# Fitting a nanobody to a loop of a PRC domain protein

A proline, set between a glycine and a tryptophan in a surface loop, marked the centre of the site on this target, a PRC domain containing protein.

Target sequence: MNERVNIWEFRDTAGHTAGTDLIGFHVEAIDGPVGRIDKLSEEVGARYLVVDTGPWFLGRRVLLPAYTVIRIEIGEQKVYVDRSKDDIKRGPGLGEDGSNDVTADLRDRYGLYYDPFYGGRIF

Starting nanobody: EVQLVESGGGLVQPGGSLTLSCAASGFTISDYTMAWYRQAPGKKRELVAFIYTDGGTYYMDSVKGRFTISRDNAKNSVYLQMNSLRAEDTAVYYCAAFRPGSSSTSWGQGTLVTVSS

A model of the two together, with the target as the first chain:
């Protein structure tokens, strides 16, 4: 269940300080860069990044739950995540040409996708 | 009307060089990430290189050290300098523009680069 891992919260080890402006930071997957942070949610129980992938994924914007972040390097303006580019690419999409609002329903879809990476399902 | 027009393709021998140009009209590239893609016959279009609005660049591994992307915002153009060309670089090269915070993308018609021994 979610008792040990809440994907919507930063890891203690990520080095996140509430209120730090991460907009524009580069996001590094385990196999290379995937874009820049366009939006950050600091809402308790709903912390996430929105990444503008630009040329990497043909202009797609993608959401990363905060728990994917393993390290924030302020001096480099980089955020490192523990997912591959392919993991991120295969996730649910933000709206292609319409609303880019991150609704509760959209967050639930991301939960269903990302929770398994972190043992969110009991087998 | 928004347009991207690639030019500079041609036939070149292995080890040769070409400079590709992409001229933009109908919009100002200064606010866009500019990219080059290529598509070889029978293959998927692949990202080659791109340059952010602030000048930061990326190159695919197979072209690092051989290709250089640059932008000239005053001329509303982006360039790809291709050195040490190889047969596997043969492809149609496409210019694309990405507006930060938007999912819309503009594409050019492409310019053919042929590297033959």

All structures and outcomes described here were predicted by a model, and none was checked by experiment. Residues are numbered sequentially along each chain, not by an antibody scheme.

In the starting complex that proline, target P55, was surrounded by nanobody residues T33 and A35 of CDR1, Y37 and L47 of the framework, F50 of CDR2 and F98 of CDR3. Target W56 and L58 added hydrophobic surface to the loop, while H26 and R36 lay on strands facing CDR2. Each design was compared with the reference, the best design up to that point, which at first was the starting nanobody.

## 1. F98→P

With F98→P in CDR3, predicted affinity fell sharply. The phenylalanine had rested against target G54, P55, L58 and G59, and the mutant could not be placed with confidence. Proline offers much less surface and restricts the backbone, either of which may have spoiled the fit. The reference was unchanged.

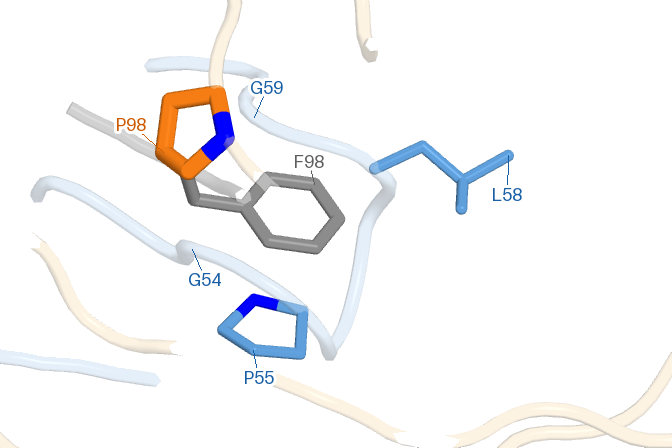
F98→P laid onto the earlier design's pose, with the old side chain gray, the new one orange and target G54, P55, L58 and G59 blue. These views use one predicted model apiece and draw its polar contacts as dashes; the description keeps to bonds found in a majority of the models.

## 2. T33→D, D54→N, Y58→D

Combining T33→D, D54→N and Y58→D raised predicted affinity. Binder D58 gave up the tyrosine's contact with target W56, lying instead against P33 and forming a salt bridge with K85. Binder N54 traded a salt bridge to target R36 for contact with H26, and binder D33 stayed on P55.

Nearby, binder F50 and Y52 reached target P33, and Y52 left R36 for V34, while framework packing on the loop thinned. The new charge pair plausibly helped, but no mutation could be credited alone. All three entered the reference.

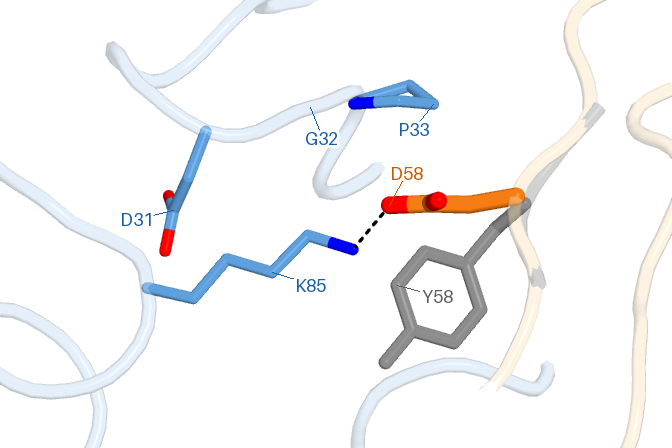
Y58→D, with the old binder laid onto the new pose beside target D31, G32, P33 and K85.

## 3. D33→G, F98→D

The design carrying D33→G and F98→D was far less likely to bind, by the model, and had no reliable pose. Both original residues had touched target P55, with F98 also covering G54 and L58. Glycine removed a side chain and aspartate brought charge to a nonpolar patch, so either could have been responsible. Neither was kept.

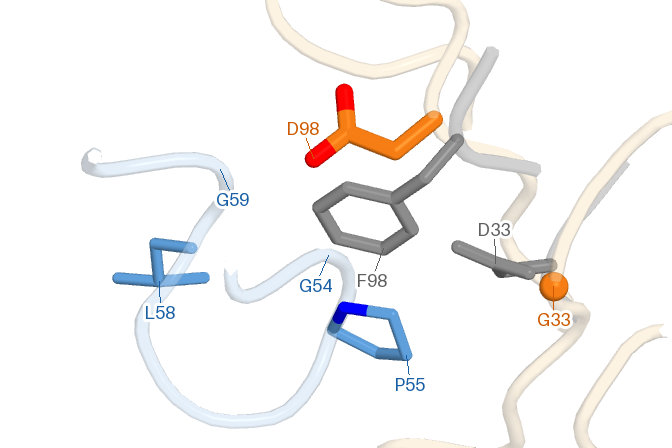
F98→D and D33→G laid onto the earlier design's pose, with target G54, P55, L58 and G59.

## 4. N54→S, F98→L

Predicted affinity was much lower after N54→S and F98→L. In the reference, binder N54 lay against target H26 and F98 against the proline loop, but the model found no convincing arrangement for the mutant. Shrinking side chains in separate parts of the interface may have removed too much support, and the pair was dropped.

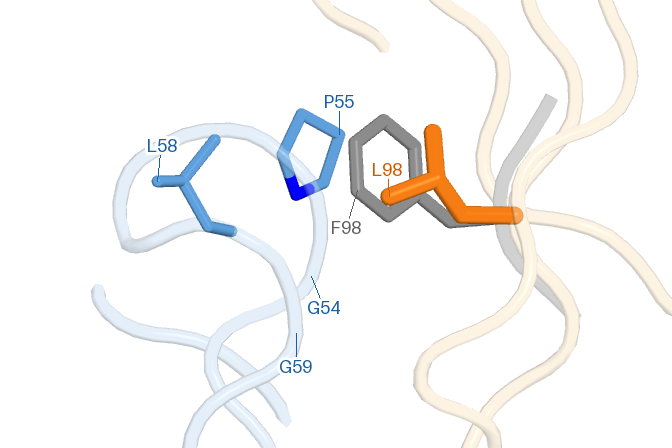
F98→L beside target G54, P55, L58 and G59.

## 5. F98→L

On its own, F98→L lowered predicted affinity. Leucine still met target G54 and P55 but fell short of L58, which also lost its contact with binder Y37. The phenyl ring apparently covered this loop better. The loss was milder than in design 4, suggesting that N54→S had carried its own cost there. The reference remained design 2.

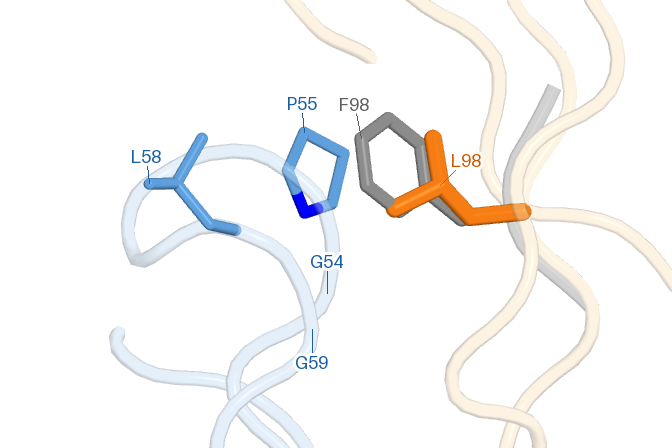
F98→L with target loop residues G54, P55, L58 and G59.

## 6. S104→E

S104→E in CDR3 left predicted affinity about the same. Neither serine nor glutamate made a lasting contact with the target, so the added charge probably faced solvent. The mutation was not carried forward.

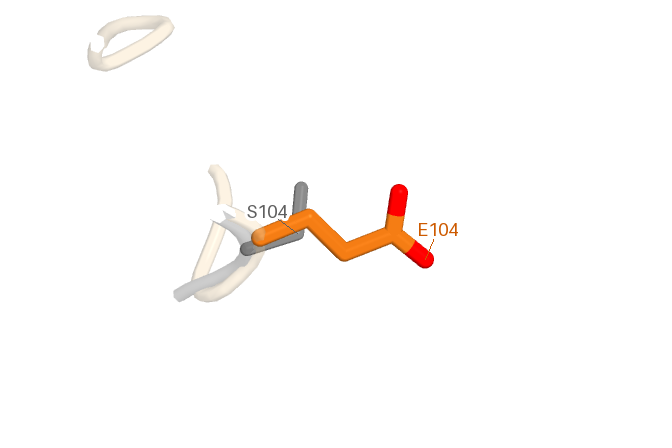
S104→E, with no target residue close enough to be drawn.

## 7. D33→W, D58→N

Together, D33→W and D58→N brought a steep fall in predicted affinity. No dependable complex emerged, leaving only the old contacts to reason from. Tryptophan may have been too bulky for the space beside target P55, and neutral asparagine could not preserve the salt bridge to target K85. The reference kept both aspartates.

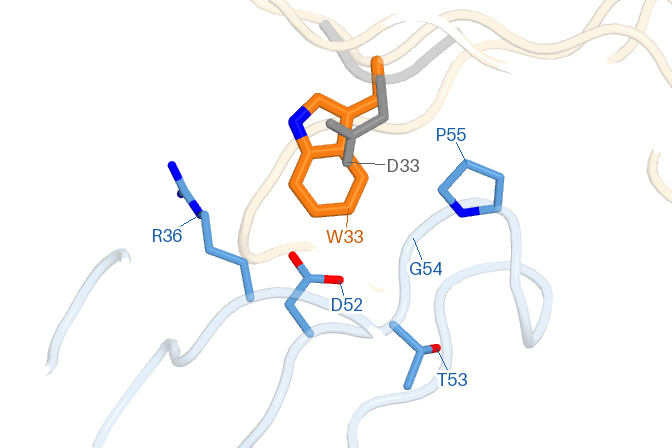
D33→W near target R36, D52, T53, G54 and P55.

## 8. Y52→F, N54→S, F98→W

Y52→F, N54→S and F98→W gave a far lower predicted affinity. Packing looked largely intact: binder F52 kept the tyrosine's neighbours, S54 still touched target H26, and W98 extended to G59. Missing were the hydrogen bonds from Y52 to the backbone of target G35 and T53. Losing the hydroxyl was thus a plausible cause, though inseparable from the other mutations. None was retained.

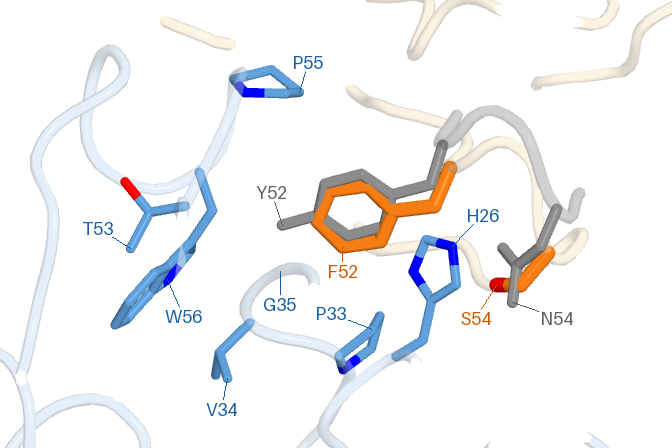
Y52→F and N54→S with target H26, P33, V34, G35, T53, P55 and W56.

## 9. Y52→M

By the model, Y52→M made the nanobody less likely to bind. Methionine touched target H26 and G35 but lost P33, V34 and P55, along with the backbone hydrogen bonds. A flexible nonpolar chain seemed a poor substitute for a flat ring with a polar tip, which could span strand and loop. Tyrosine stayed.

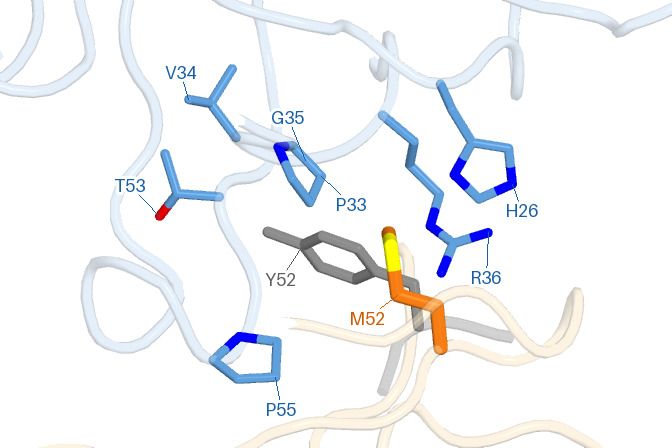
Y52→M among target H26, P33, V34, G35, R36, T53 and P55.

## 10. N54→K

Predicted affinity fell with N54→K in CDR2. Lysine maintained the contact with target H26 and added a hydrogen bond to Q77, so the contacts did not explain the result. Ordering a long side chain, or placing positive charge in the region of target R36, may have been costly. The reference kept N54.

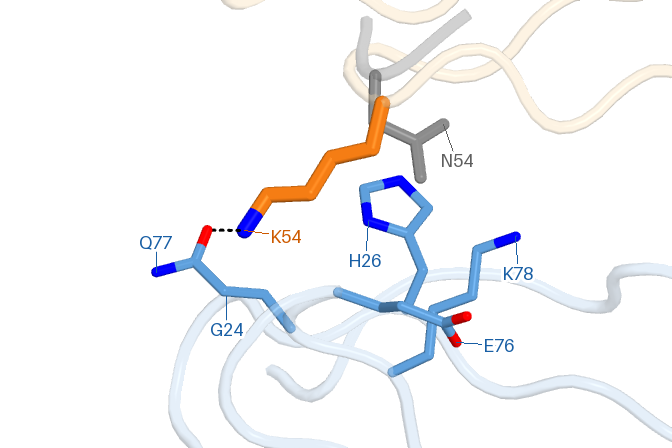
N54→K beside target G24, H26, E76, Q77 and K78.

## 11. G56→I, F98→L

With G56→I and F98→L, predicted affinity was higher. Binder G56 had made no stable contact, whereas isoleucine lay against the rings of target H26 and P33. Binder L98 again missed target L58, and Y52 slipped off V34.

Because F98→L alone had been unfavorable on the same reference, the gain could be assigned to G56→I, probably through its new nonpolar packing. Both mutations passed into the new reference.

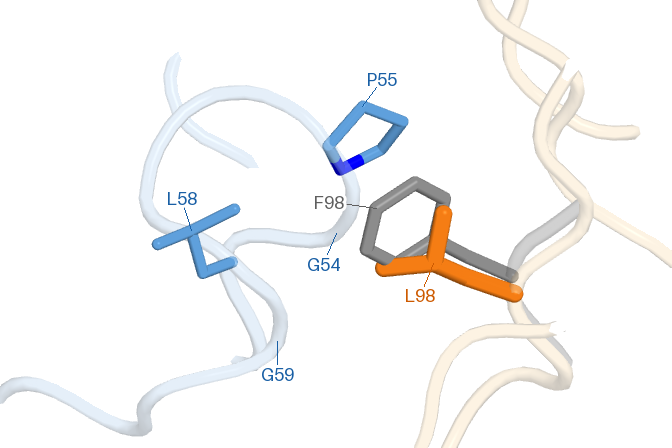
F98→L shown against target G54, P55, L58 and G59.

## 12. D33→H, Y52→T

Pairing D33→H with Y52→T made binding much less likely in the model, which settled on no clear pose. In the current reference, binder D33 formed a salt bridge with target R36, an interaction histidine could not replace. Threonine was probably also too short to reach the backbone of target G35 and T53. Both mutations were discarded.

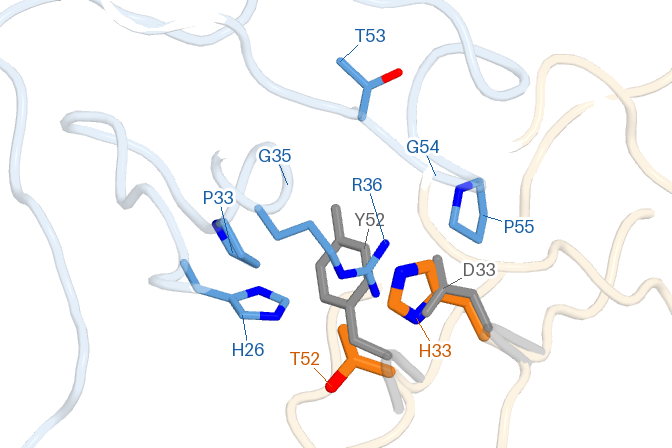
Y52→T and D33→H laid onto the earlier design's pose, with target H26, P33, G35, R36, T53, G54 and P55.

## 13. Y52→R, S102→N

After Y52→R and S102→N, predicted affinity fell a long way, and the nanobody's placement became uncertain. Binder S102 had only grazed target G59 and R61, while Y52 had been closely fitted between strand and loop. Exchanging that ring for a flexible cation was the likelier cause, although it was not tested alone. The reference stood.

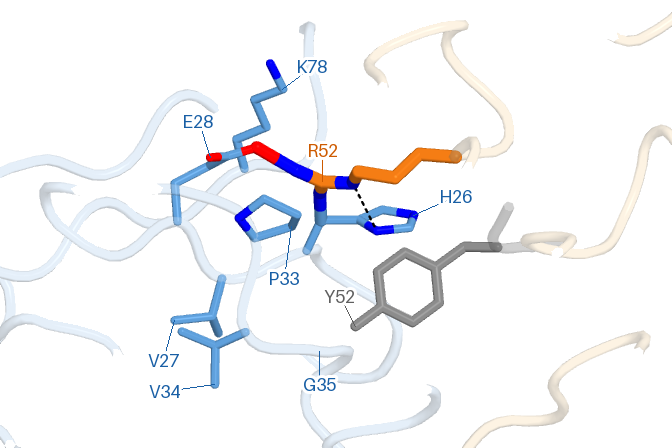
Y52→R with target H26, V27, E28, P33, V34, G35 and K78.

## 14. F50→S, L98→F

F50→S with L98→F produced a lower predicted affinity. The restored F98 reached target L58 and G59, binder W107 regained L58, and I56 touched target K78. However, binder S50 held only P55, losing target P33 and W56, and Y52 lost its backbone hydrogen bonds.

Since phenylalanine had outperformed leucine at position 98 earlier, F50→S was the probable cause. The F50 ring may both have covered the target and helped to position Y52. Neither mutation was adopted.

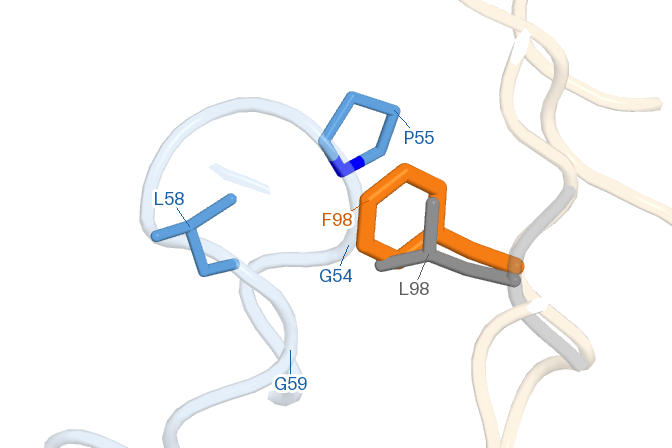
L98→F beside target G54, P55, L58 and G59.

## 15. I56→D, D58→E, L98→Y

The combination of I56→D, D58→E and L98→Y greatly lowered predicted affinity. Binder E58 preserved the salt bridge to target K85, and Y98 covered the loop. Binder D56 gained a salt bridge to target K78 but lost the packing on H26 and P33 and sat near the negative charge of E28. That exchange offered the clearest explanation, though it was not isolated. The reference remained design 11.

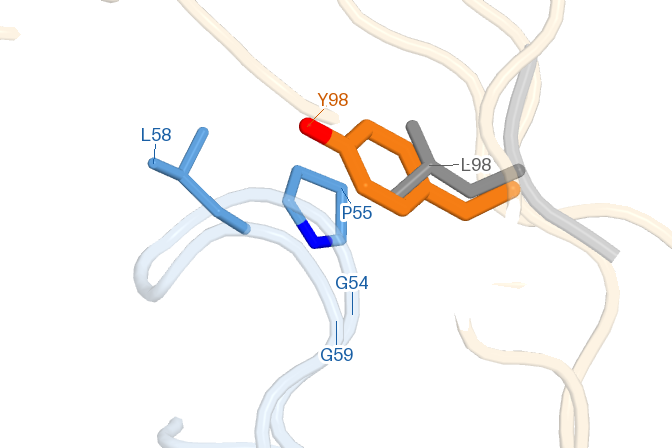
L98→Y with target G54, P55, L58 and G59.

## 16. S104→E

Made on the current reference, S104→E left predicted affinity essentially level. The position again had no persistent partner on the target. Binder Y52 lost its contact with target P33 at no evident cost, and serine was retained.

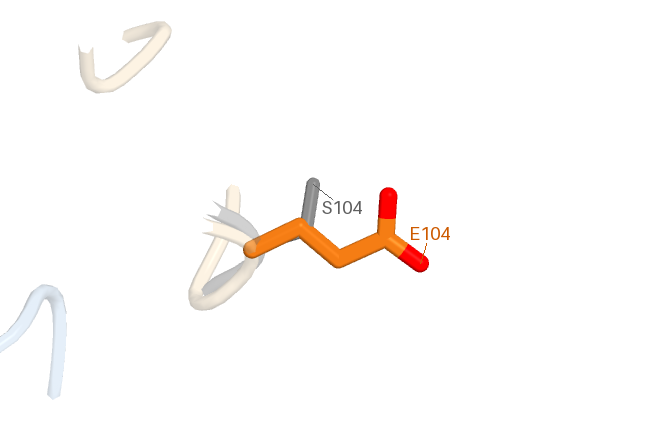
S104→E, without any target residue near enough to show.

## 17. T105→F

Predicted affinity rose with T105→F in CDR3. Threonine had not engaged the target consistently, but phenylalanine settled against P55 and L58, and binder S103 came to rest on target G59. The ring probably helped by covering hydrophobic surface on L58 that binder L98 did not reach. This design became the reference.

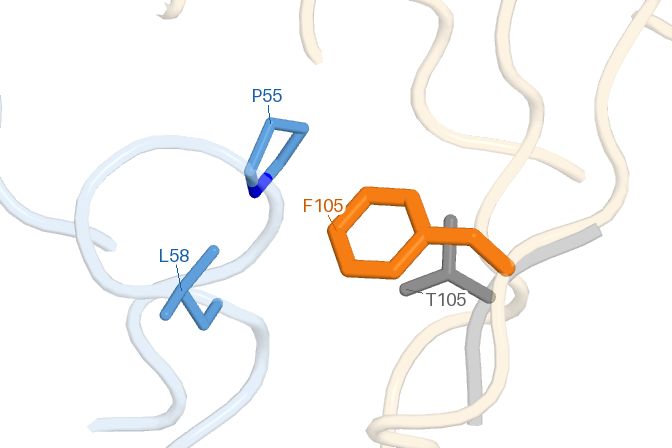
T105→F beside target P55 and L58.

## 18. T53→R, T57→S, S102→G

With T53→R, T57→S and S102→G, the nanobody was far less likely to bind, by the model, and yielded no trustworthy pose. The original residues had only brushed target R36, P33 and G59, respectively, so lost contacts explained little. Repulsion between the new arginine and target R36 was one possibility, and looser CDR loops another. None of the mutations was kept.

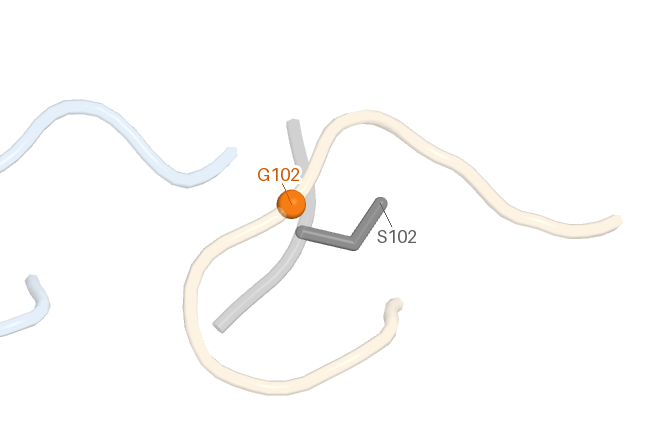
S102→G, with no target residue within drawing distance.

## The best design

Design 17 was the best overall, with a predicted affinity far higher than the starting nanobody's and a confidently modelled interface. It carried T33→D, D54→N, G56→I, Y58→D, F98→L and T105→F.

Final sequence: EVQLVESGGGLVQPGGSLTLSCAASGFTISDYDMAWYRQAPGKKRELVAFIYTNGITDYMDSVKGRFTISRDNAKNSVYLQMNSLRAEDTAVYYCAALRPGSSSFSWGQGTLVTVSS

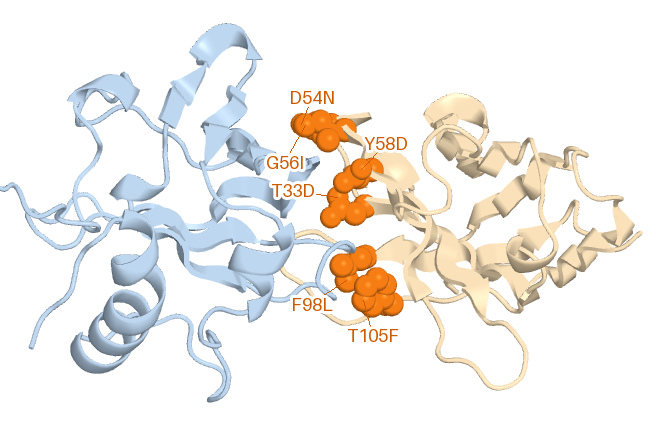
The whole final complex, with the target pale blue, the binder pale orange and side chains that differ from the start as orange spheres.

## What this target wants from a binder

The predictions favored hydrophobic cover around target P55, W56 and L58. Binder A35, L47, F50, L98 and F105 supplied it, while Y37 hydrogen-bonded to the backbone of P55. At position 98, phenylalanine beat leucine in the only direct comparison, so leucine appeared tolerated rather than preferred. F98 was never tried together with F105.

Along the target's strands, the model favored tyrosine at binder position 52, combining ring packing with hydrogen bonds to the backbone of G35 and T53. It also preferred isoleucine at 56, over target H26 and P33, and asparagine at 54, beside H26. Aspartates at binder positions 33 and 58 complemented target R36 and K85, although their separate contributions were not established.

The predictions argued against proline at binder position 98, lysine at 54 and any tested replacement of Y52. Less directly, the combined mutations warned against shrinking F50, removing the aspartates at 33 and 58, or putting an acid at 56 or 98. Glutamate at 104 made little difference. The gains that could be traced to single mutations both came from placing a nonpolar side chain at a previously idle position next to a target proline.